# A nanobody against a bacterial DUF1844 protein

The most distinctive residue of this site was a proline, whose rigid, nonpolar ring sat in a loop between a glutamate and a serine. Nearby ran a helix rich in serines. Both belonged to the target, a bacterial DUF1844 domain-containing protein, and the binder was a nanobody (VHH) of 124 residues. Every structure and outcome here came from computational prediction, and none was measured.

Target sequence: MSKKGDGFTMEEEGKQKLSTREAMPKIDFSSFILSLYSSGLVQLGKVEEPSTGKKSVNLDLAQHSIDMIAMLEEKTCGNLTSDEENLLKTLLSELRLAYVEARA

Starting binder: EVQLVESGGGLVQPGGSLTLSCAASGFTRRPIIMAWYRQAPGKKRELVAGILGDRLTIYMDSVKGRFTISRDNAKNSVYLQMNSLRAEDTAVYYCATDFLYDIGGLYGFFFDLWGQGTLVTVSS

A model of the two together, with the target as the first chain:
């Protein structure tokens, strides 16, 4: 255990389970959409699933991830910083391209 | 246990270069995202660059063309090459990662592993 504010998971020894209080950094929008994008990449077989080490394709779940990011783009219109908006558009575009490639 | 250790920070003149390193240990499988964040005094922590999977990279606009993130999977390390440094790049730089959590057949991610940070000072 060594991180300021970490209390759920971030211990130097032991486990990676979630902890409370100041254990985790505050989530921000960029980190959140990166997490959704990462889920999409796993569902499209572009990266190994962390728990199994295997790649597999689930187009239905991948489409769901795309839909969540697209919904966030709509709901946050006019409320994002330039960097946040550029990141969201980039990730959405990349994930859509990867979806088309996985379908083919 | 897992840990991230940043290194390579220091004092540099404007226009100079530095390479930051992040050594990752204790992982049973590679993280999906490795990212560099920075926090200047009195400011919020912000994403600087990320590498997703093996080769997909992203950058904040202010560092595009000057910074390059890269990953060495054999050494379990991630690097941030910083060129053409400016005073506004002065900050503590953190390496961060997330894990995919399987919560009842769904996935959730949190950036829940961070290093201690390495200070970069760009002074004129």
């Amino acid at each position: 255990m060594s991180k300021k504010g970490d209390g759920f998971t971030m211990e130097e020894e032991g486990k990676q389970k979630l902890s409370t209080r100041e254990a985790m950094p505050k989530i921000d929008f960029s980190s959140f959409i990166l997490s959704l994008y990462s889920s999409g990449l796993v569902q499209l077989g572009k990266v190994e699933e962390p728990s199994t080490g295997k790649k597999s394709v689930n187009l239905d779940l991948a489409q769901h991830s795309i839909d969540m990011i697209a919904m966030l783009e709509e709901k946050t219109c006019g409320n994002l910083t330039s960097d946040e908006e550029n990141l969201l558009k980039t990730l959405l575009s990349e994930l859509r391209l990867a979806y088309v490639e996985a379908r083919a | 246990e897992v840990q991230l250790v940043e290194s390579g920070g220091g004092l540099v003149q404007p226009g100079g270069s530095l390479t930051l390193s992040c050594a990752a240990s204790g992982f049973t499988r590679r993280p999906i995202i490795m990212a560099w964040y920075r926090q200047a005094p009195g400011k919020k922590r912000e994403l600087v660059a990320g590498i997703l999977g093996d080769r997909l990279t992203i950058y904040m606009d202010s560092v595009k063309g000057r910074f390059t993130i890269s990953r060495d999977n054999a050494k379990n390390s991630v690097y941030l090459q910083m060129n053409s440094l400016r005073a506004e790049d002065t900050a503590v730089y953190y390496c961060a990662t997330d894990f995919l959590y399987d919560i009842g057949g769904l996935y959730g991610f949190f950036f829940d592993l961070w290093g201690q940070g390495t200070l970069v000072t760009v002074s004129s």

Numbering runs sequentially along each chain, without an antibody scheme. At the start, the binder's CDR1 and CDR3 lay against the target helix bearing L34 and S38 and the loop bearing P50. CDR2 touched target L34, Y37 and L87, and the framework added further contacts. Each step mutated the current lead, meaning the best binder so far.

## CDR3 along the serine-rich helix and the proline loop

Step 1 made L100W/Y107H in CDR3. Binder L100 had rested against target V42 and P50, while Y107 had touched target Q43 and hydrogen-bonded to target E49. The pair was a predicted improvement on the starting binder and became the current lead. In a shifted pose, W100 lay against target E49 and P50, and H107 had no lasting contact. An indole plausibly suited the proline ring, although the effects of the two mutations could not be separated.

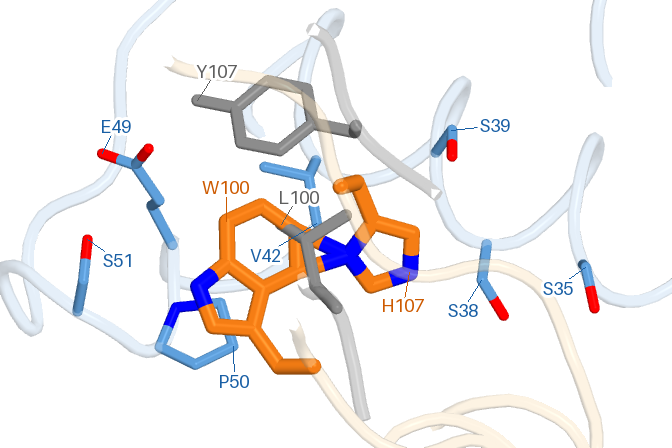
L100W/Y107H near target V42, E49 and P50, with old side chains in gray, new ones in orange and target residues in blue. These views use one predicted model apiece and draw its polar contacts as dashes; the text follows the consensus of the predictions, so the two can differ.

Step 2 made F111L in CDR3, where the phenylalanine had leaned on target S31 and L34. The predicted effect on affinity was beneficial, and the mutation was carried forward. Leucine kept both partners, and its backbone gained a hydrogen bond to target S35, while binder Y37 lost its bond to target S31. The smaller side chain may have let the main chain settle closer to the helix.

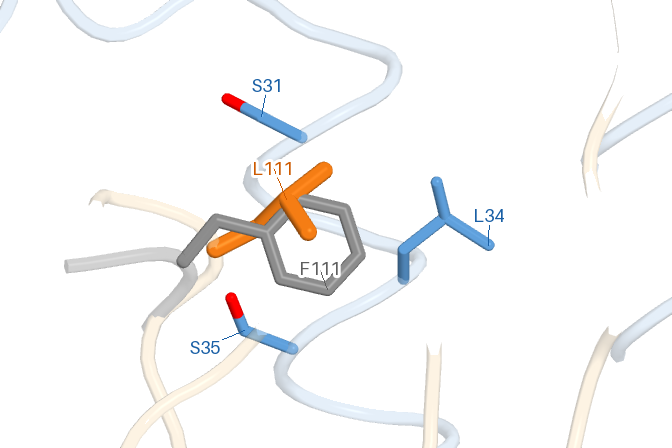
F111L beside target S31, L34 and S35.

Step 3 combined F99Q/L111I in CDR3. Binder F99 had no stable partner, whereas L111 held the contacts just described. The variant's modelled grip on the target loosened, and it was set aside. Q99 made no lasting contact and I111 kept leucine's partners in a shifted pose, so the contacts did not explain the loss.

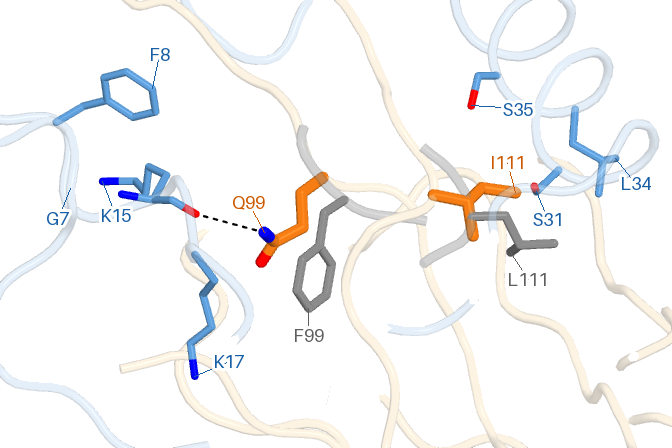
F99Q/L111I, shown with target F8, S31, L34 and S35.

Step 4 paired L56V in CDR2 with F109W in CDR3. Binder L56 had touched target E94. F109 had nestled among target S38, V42 and P50, with its backbone bonded to target S35. In predicted binding, the pair made the binder inferior to the current lead. Both new residues kept those contacts, but the pose moved. The shorter valine or the bulkier tryptophan may have fitted the same surface less comfortably.

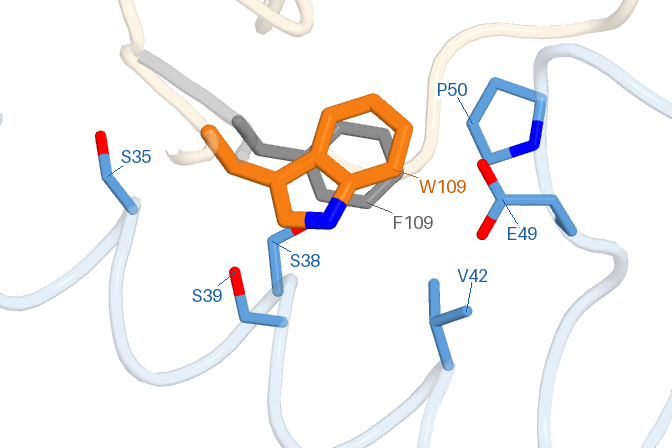
F109W among target S35, S38, V42 and P50.

## CDR1 and CDR2 on the same helix

Step 5 made I32Y/L52I. Binder I32, in CDR1, had sat against target S38 and V47, and L52, in CDR2, against target L34 and Y37. Modelling suggested that the binder lost a great deal of affinity. Y32 exchanged target S38 for L41, and I52 lost target L34. A large ring in place of a compact side chain, or a branch moved nearer the backbone, could each have spoiled the fit against the helix.

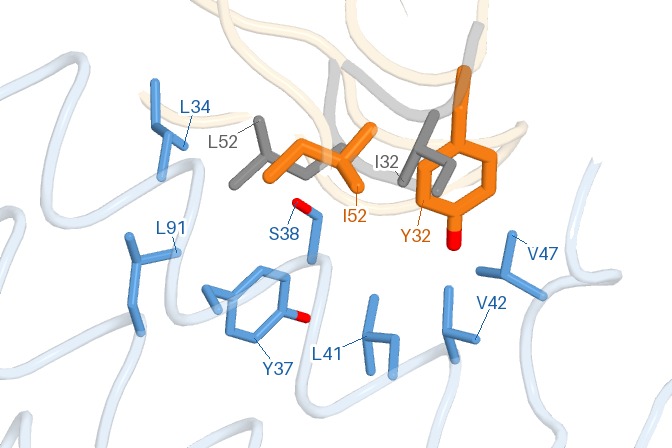
I32Y/L52I with target L34, Y37, S38, L41 and V47.

## In and around the CDR1 and CDR3 contacts

Step 6 introduced D102T/I103F at CDR3 positions that had no persistent contact with the target. According to the prediction, the variant bound worse than the current lead. Neither new residue found a partner, but the pose changed and binder R29 lost its hydrogen bond to the backbone of target P50. The cost was perhaps indirect, arising from the shape of CDR3.

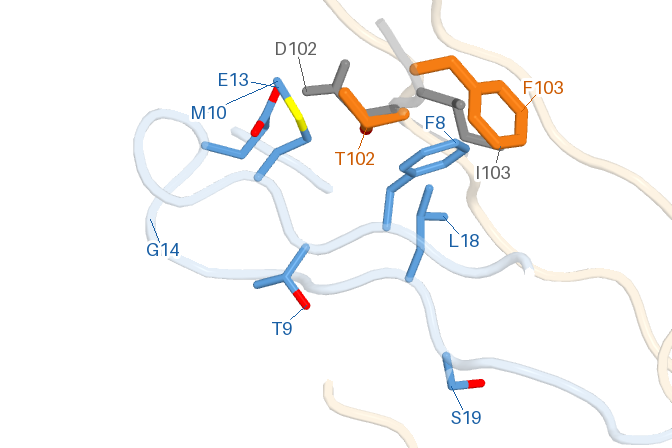
D102T/I103F, shown with target F8, M10, L18 and S19.

Step 7 joined T28D in CDR1 to Y101F in CDR3. Neither original residue had engaged the target consistently. The computed result was a regression from the current lead. The pose shifted, yet neither replacement engaged the target, leaving no clear explanation in the contacts.

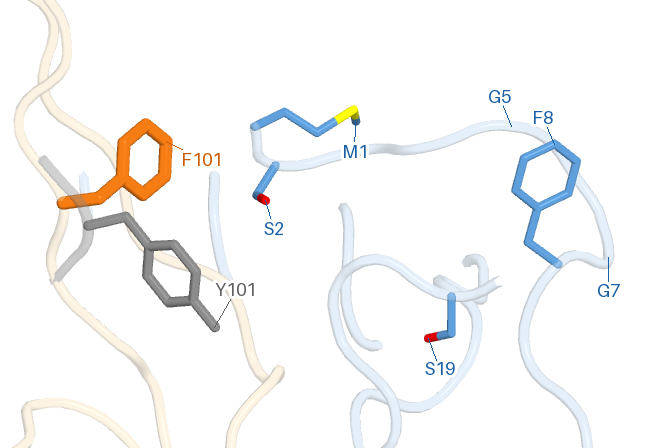
Y101F, shown with target G5, G7, F8 and S19.

Step 8 made Y101H/I103T, again at CDR3 residues without regular partners. No effect on affinity was expected from the model, and the current lead stayed in place. H101 and T103 also remained free of the target. Apparently this stretch could accept a different ring together with a more polar branched residue.

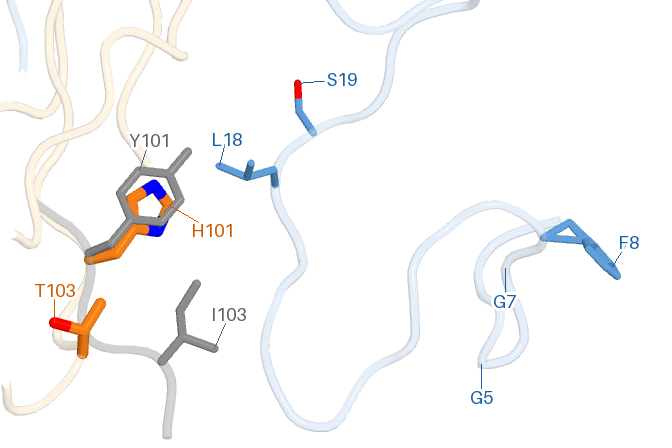
Y101H/I103T, shown with target G7, F8, L18 and S19.

Step 9 made I32T/L113R. Binder I32 had contacted target S38 and V47, while L113 in CDR3 had no fixed partner. The predicted grip loosened. T32 kept only target V47, R113 found no partner, and binder L56 left target E94 as the pose moved. Threonine may have offered too little nonpolar surface, though the added charge could also have mattered.

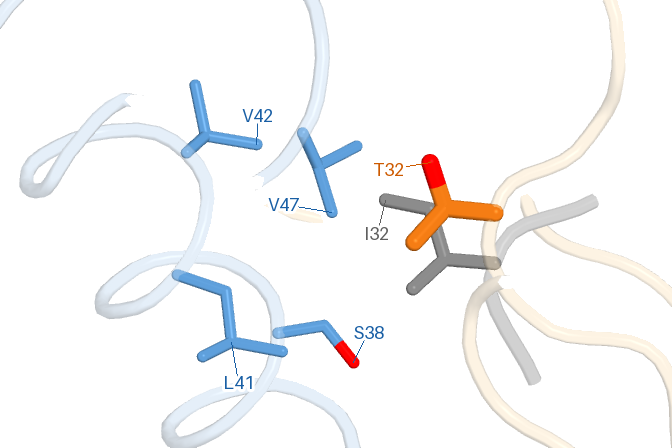
I32T near target S38, L41, V42 and V47.

Step 10 made D98N/D102E in CDR3. Binder D98 had hydrogen-bonded to target S38, and D102 had no lasting contact. For binding the target, the variant was computed to be inferior to the current lead. N98 preserved the hydrogen bond, but in the altered pose E102 came close to target E49. Repulsion between the carboxylates was a plausible cause, although this step did not isolate it.

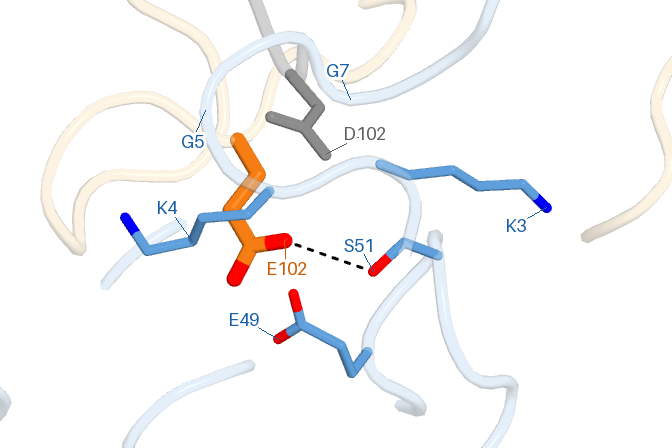
D102E with target E49 and S51, the old binder superimposed on the new pose.

Step 11 made I32L alone, changing the CDR1 residue that lay on target S38 and V47. Modelling suggested that the binder lost affinity. Leucine reached the same residues, but the pose shifted. Since the two side chains are isomers, the result pointed to shape, with isoleucine's β-branch probably fitting better.

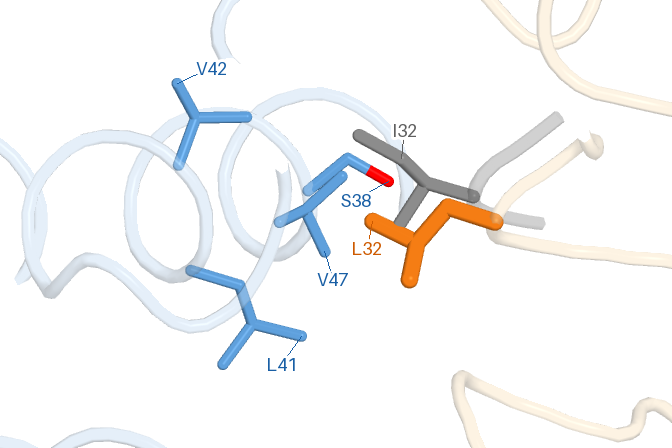
I32L beside target S38, L41, V42 and V47.

Step 12 combined I32L/F99M, starting again from binder I32 on target S38 and V47 and an unengaged F99. This variant was predicted to bind worse than the current lead. L32 additionally reached target L41, M99 stayed unengaged, and binder R29 lost its bond to the target P50 backbone. Methionine apparently failed to offset the cost of leucine.

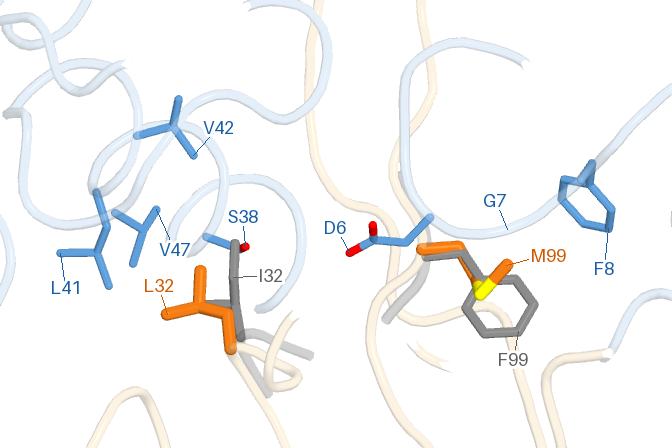
I32L/F99M, shown with target F8, S38, L41 and V47.

Step 13 made F99Q/H107Y in CDR3, where neither old residue had a stable contact. The result was a predicted improvement, and the variant became the current lead. The restored tyrosine lay against target V42, E49, P50 and S51 and hydrogen-bonded to E49 and S51, while its backbone bonded to target S39. In the new pose, binder R55 also met target A98. Q99 remained unengaged, so tyrosine's pairing of a broad ring with a hydroxyl was the likelier explanation, though neither mutation was tested alone.

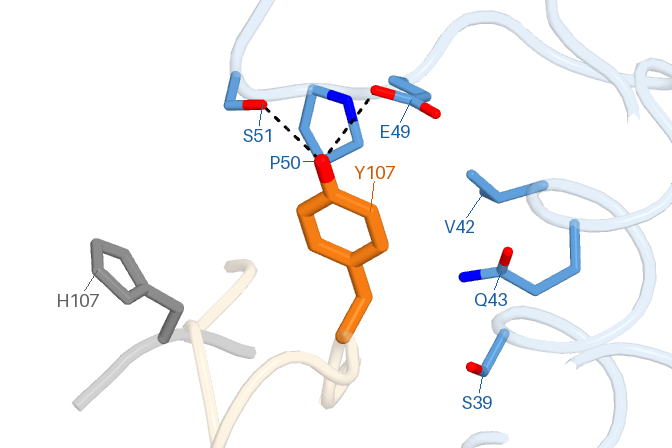
H107Y among target S39, V42, E49, P50 and S51, the old binder superimposed on the new pose.

Step 14 made Y101R, replacing a CDR3 ring that had no regular target partner. The predicted effect on affinity was strongly detrimental. Arginine found no partner either, while binder W100 lost target S51 and binder R55 lost target A98. The contacts gave no direct cause. Since histidine had been tolerated here in step 8, a long, charged side chain may have disturbed the loop in a way that the small ring did not.

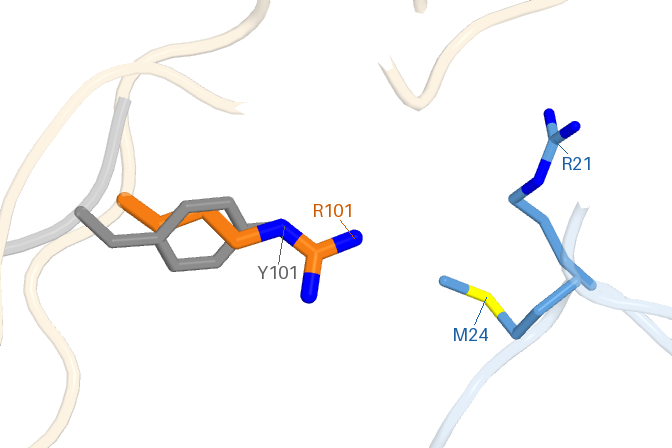
Y101R, shown with target R21 and M24.

## CDR2 against the C-terminal helix

Step 15 made L56G in CDR2, removing a side chain that had rested on target T90 and E94. The modelled grip loosened greatly. Glycine held no contact, the pose moved, and neighbouring binder R55 lost both its contact with target A98 and its salt bridge to target E101. Lost packing and a more flexible backbone probably unsettled this part of the loop.

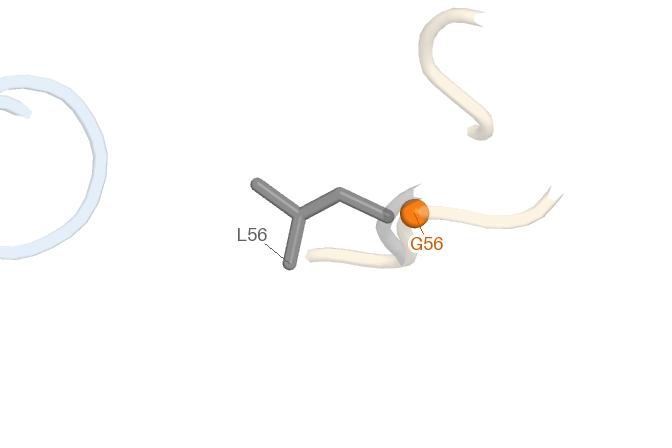
L56G, with the old binder superimposed on the new pose and no target residue near enough to draw.

## CDR1 between helix and loop

Step 16 made I33F in CDR1, where isoleucine had touched target L34. In predicted binding, the mutation left the binder far inferior to the current lead. Phenylalanine still touched target L34, but binder R55 lost target A98, binder L56 lost target T90, and binder E46 approached the like-charged target D83. The larger ring may have been accommodated at the expense of other contacts.

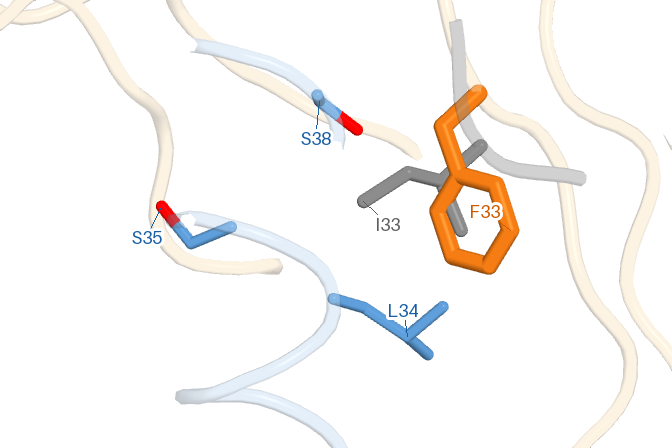
I33F beside target L34, S35 and S38.

Step 17 made R29I/I32L in CDR1. Binder R29 had lain against target P50, and I32 against target S38 and V47. Modelling suggested a large loss of affinity. I29 had no lasting contact, L32 moved over to target P50, and binder Y107 lost its hydrogen bond to target S51. Leucine had already been unfavourable in an earlier lead, and losing arginine's reach may have compounded the problem.

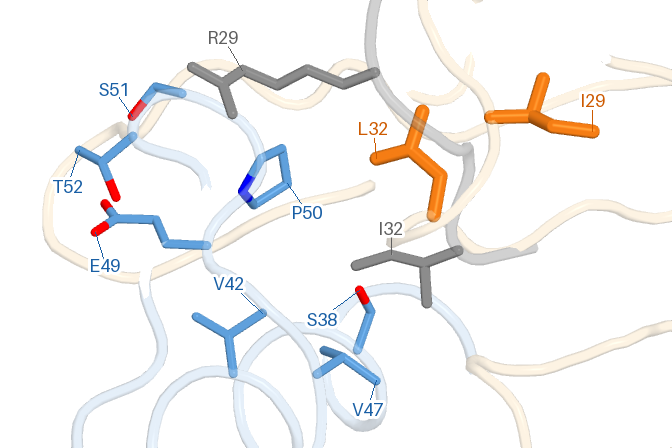
R29I/I32L with target S38, V47, P50 and S51.

## The whole interface

The best design overall came from step 13 and differed from the start by F99Q/L100W/F111L. It was predicted to bind far better than the starting binder, with moderate confidence in the modelled interface.

Final binder: EVQLVESGGGLVQPGGSLTLSCAASGFTRRPIIMAWYRQAPGKKRELVAGILGDRLTIYMDSVKGRFTISRDNAKNSVYLQMNSLRAEDTAVYYCATDQWYDIGGLYGFFLDLWGQGTLVTVSS

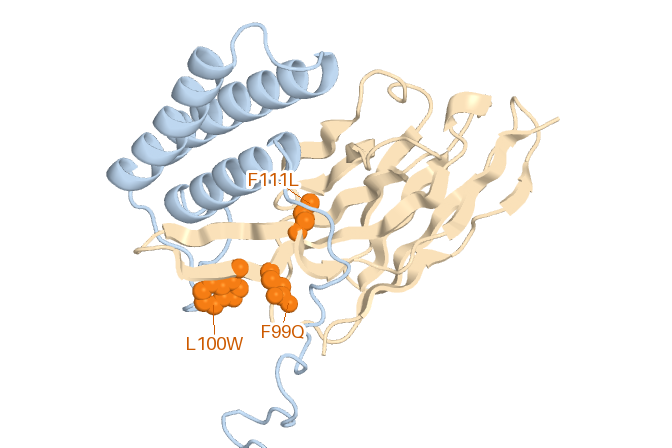
The final complex, with the target in pale blue, the binder in pale orange and the side chains of F99Q/L100W/F111L as orange spheres.

Around target P50, the predictions favored aromatic side chains from CDR3. Binder W100, Y107 and F109 all met the proline, as did R29 from CDR1, and tyrosine added hydrogen bonds to the flanking target E49 and S51. Along the serine-rich helix they favored aliphatic residues of particular shapes, with binder I32 on target S38 and V47, and binder I33 and L52 on target L34. Leucine was preferred to phenylalanine at binder position 111, although it held no persistent contact in the final pose. On the target's C-terminal helix, binder L56 and I58 supplied nonpolar packing, R55 a salt bridge and D61 hydrogen bonds.

The clearest things to avoid, each tested alone, were leucine at binder position 32, phenylalanine at 33, glycine at 56 and arginine at 101. An acidic side chain near target E49 was also suspect. Overall, the predictions favored rings around the proline, closely fitting aliphatic side chains on the helices, and caution even at loop positions with no lasting target contact.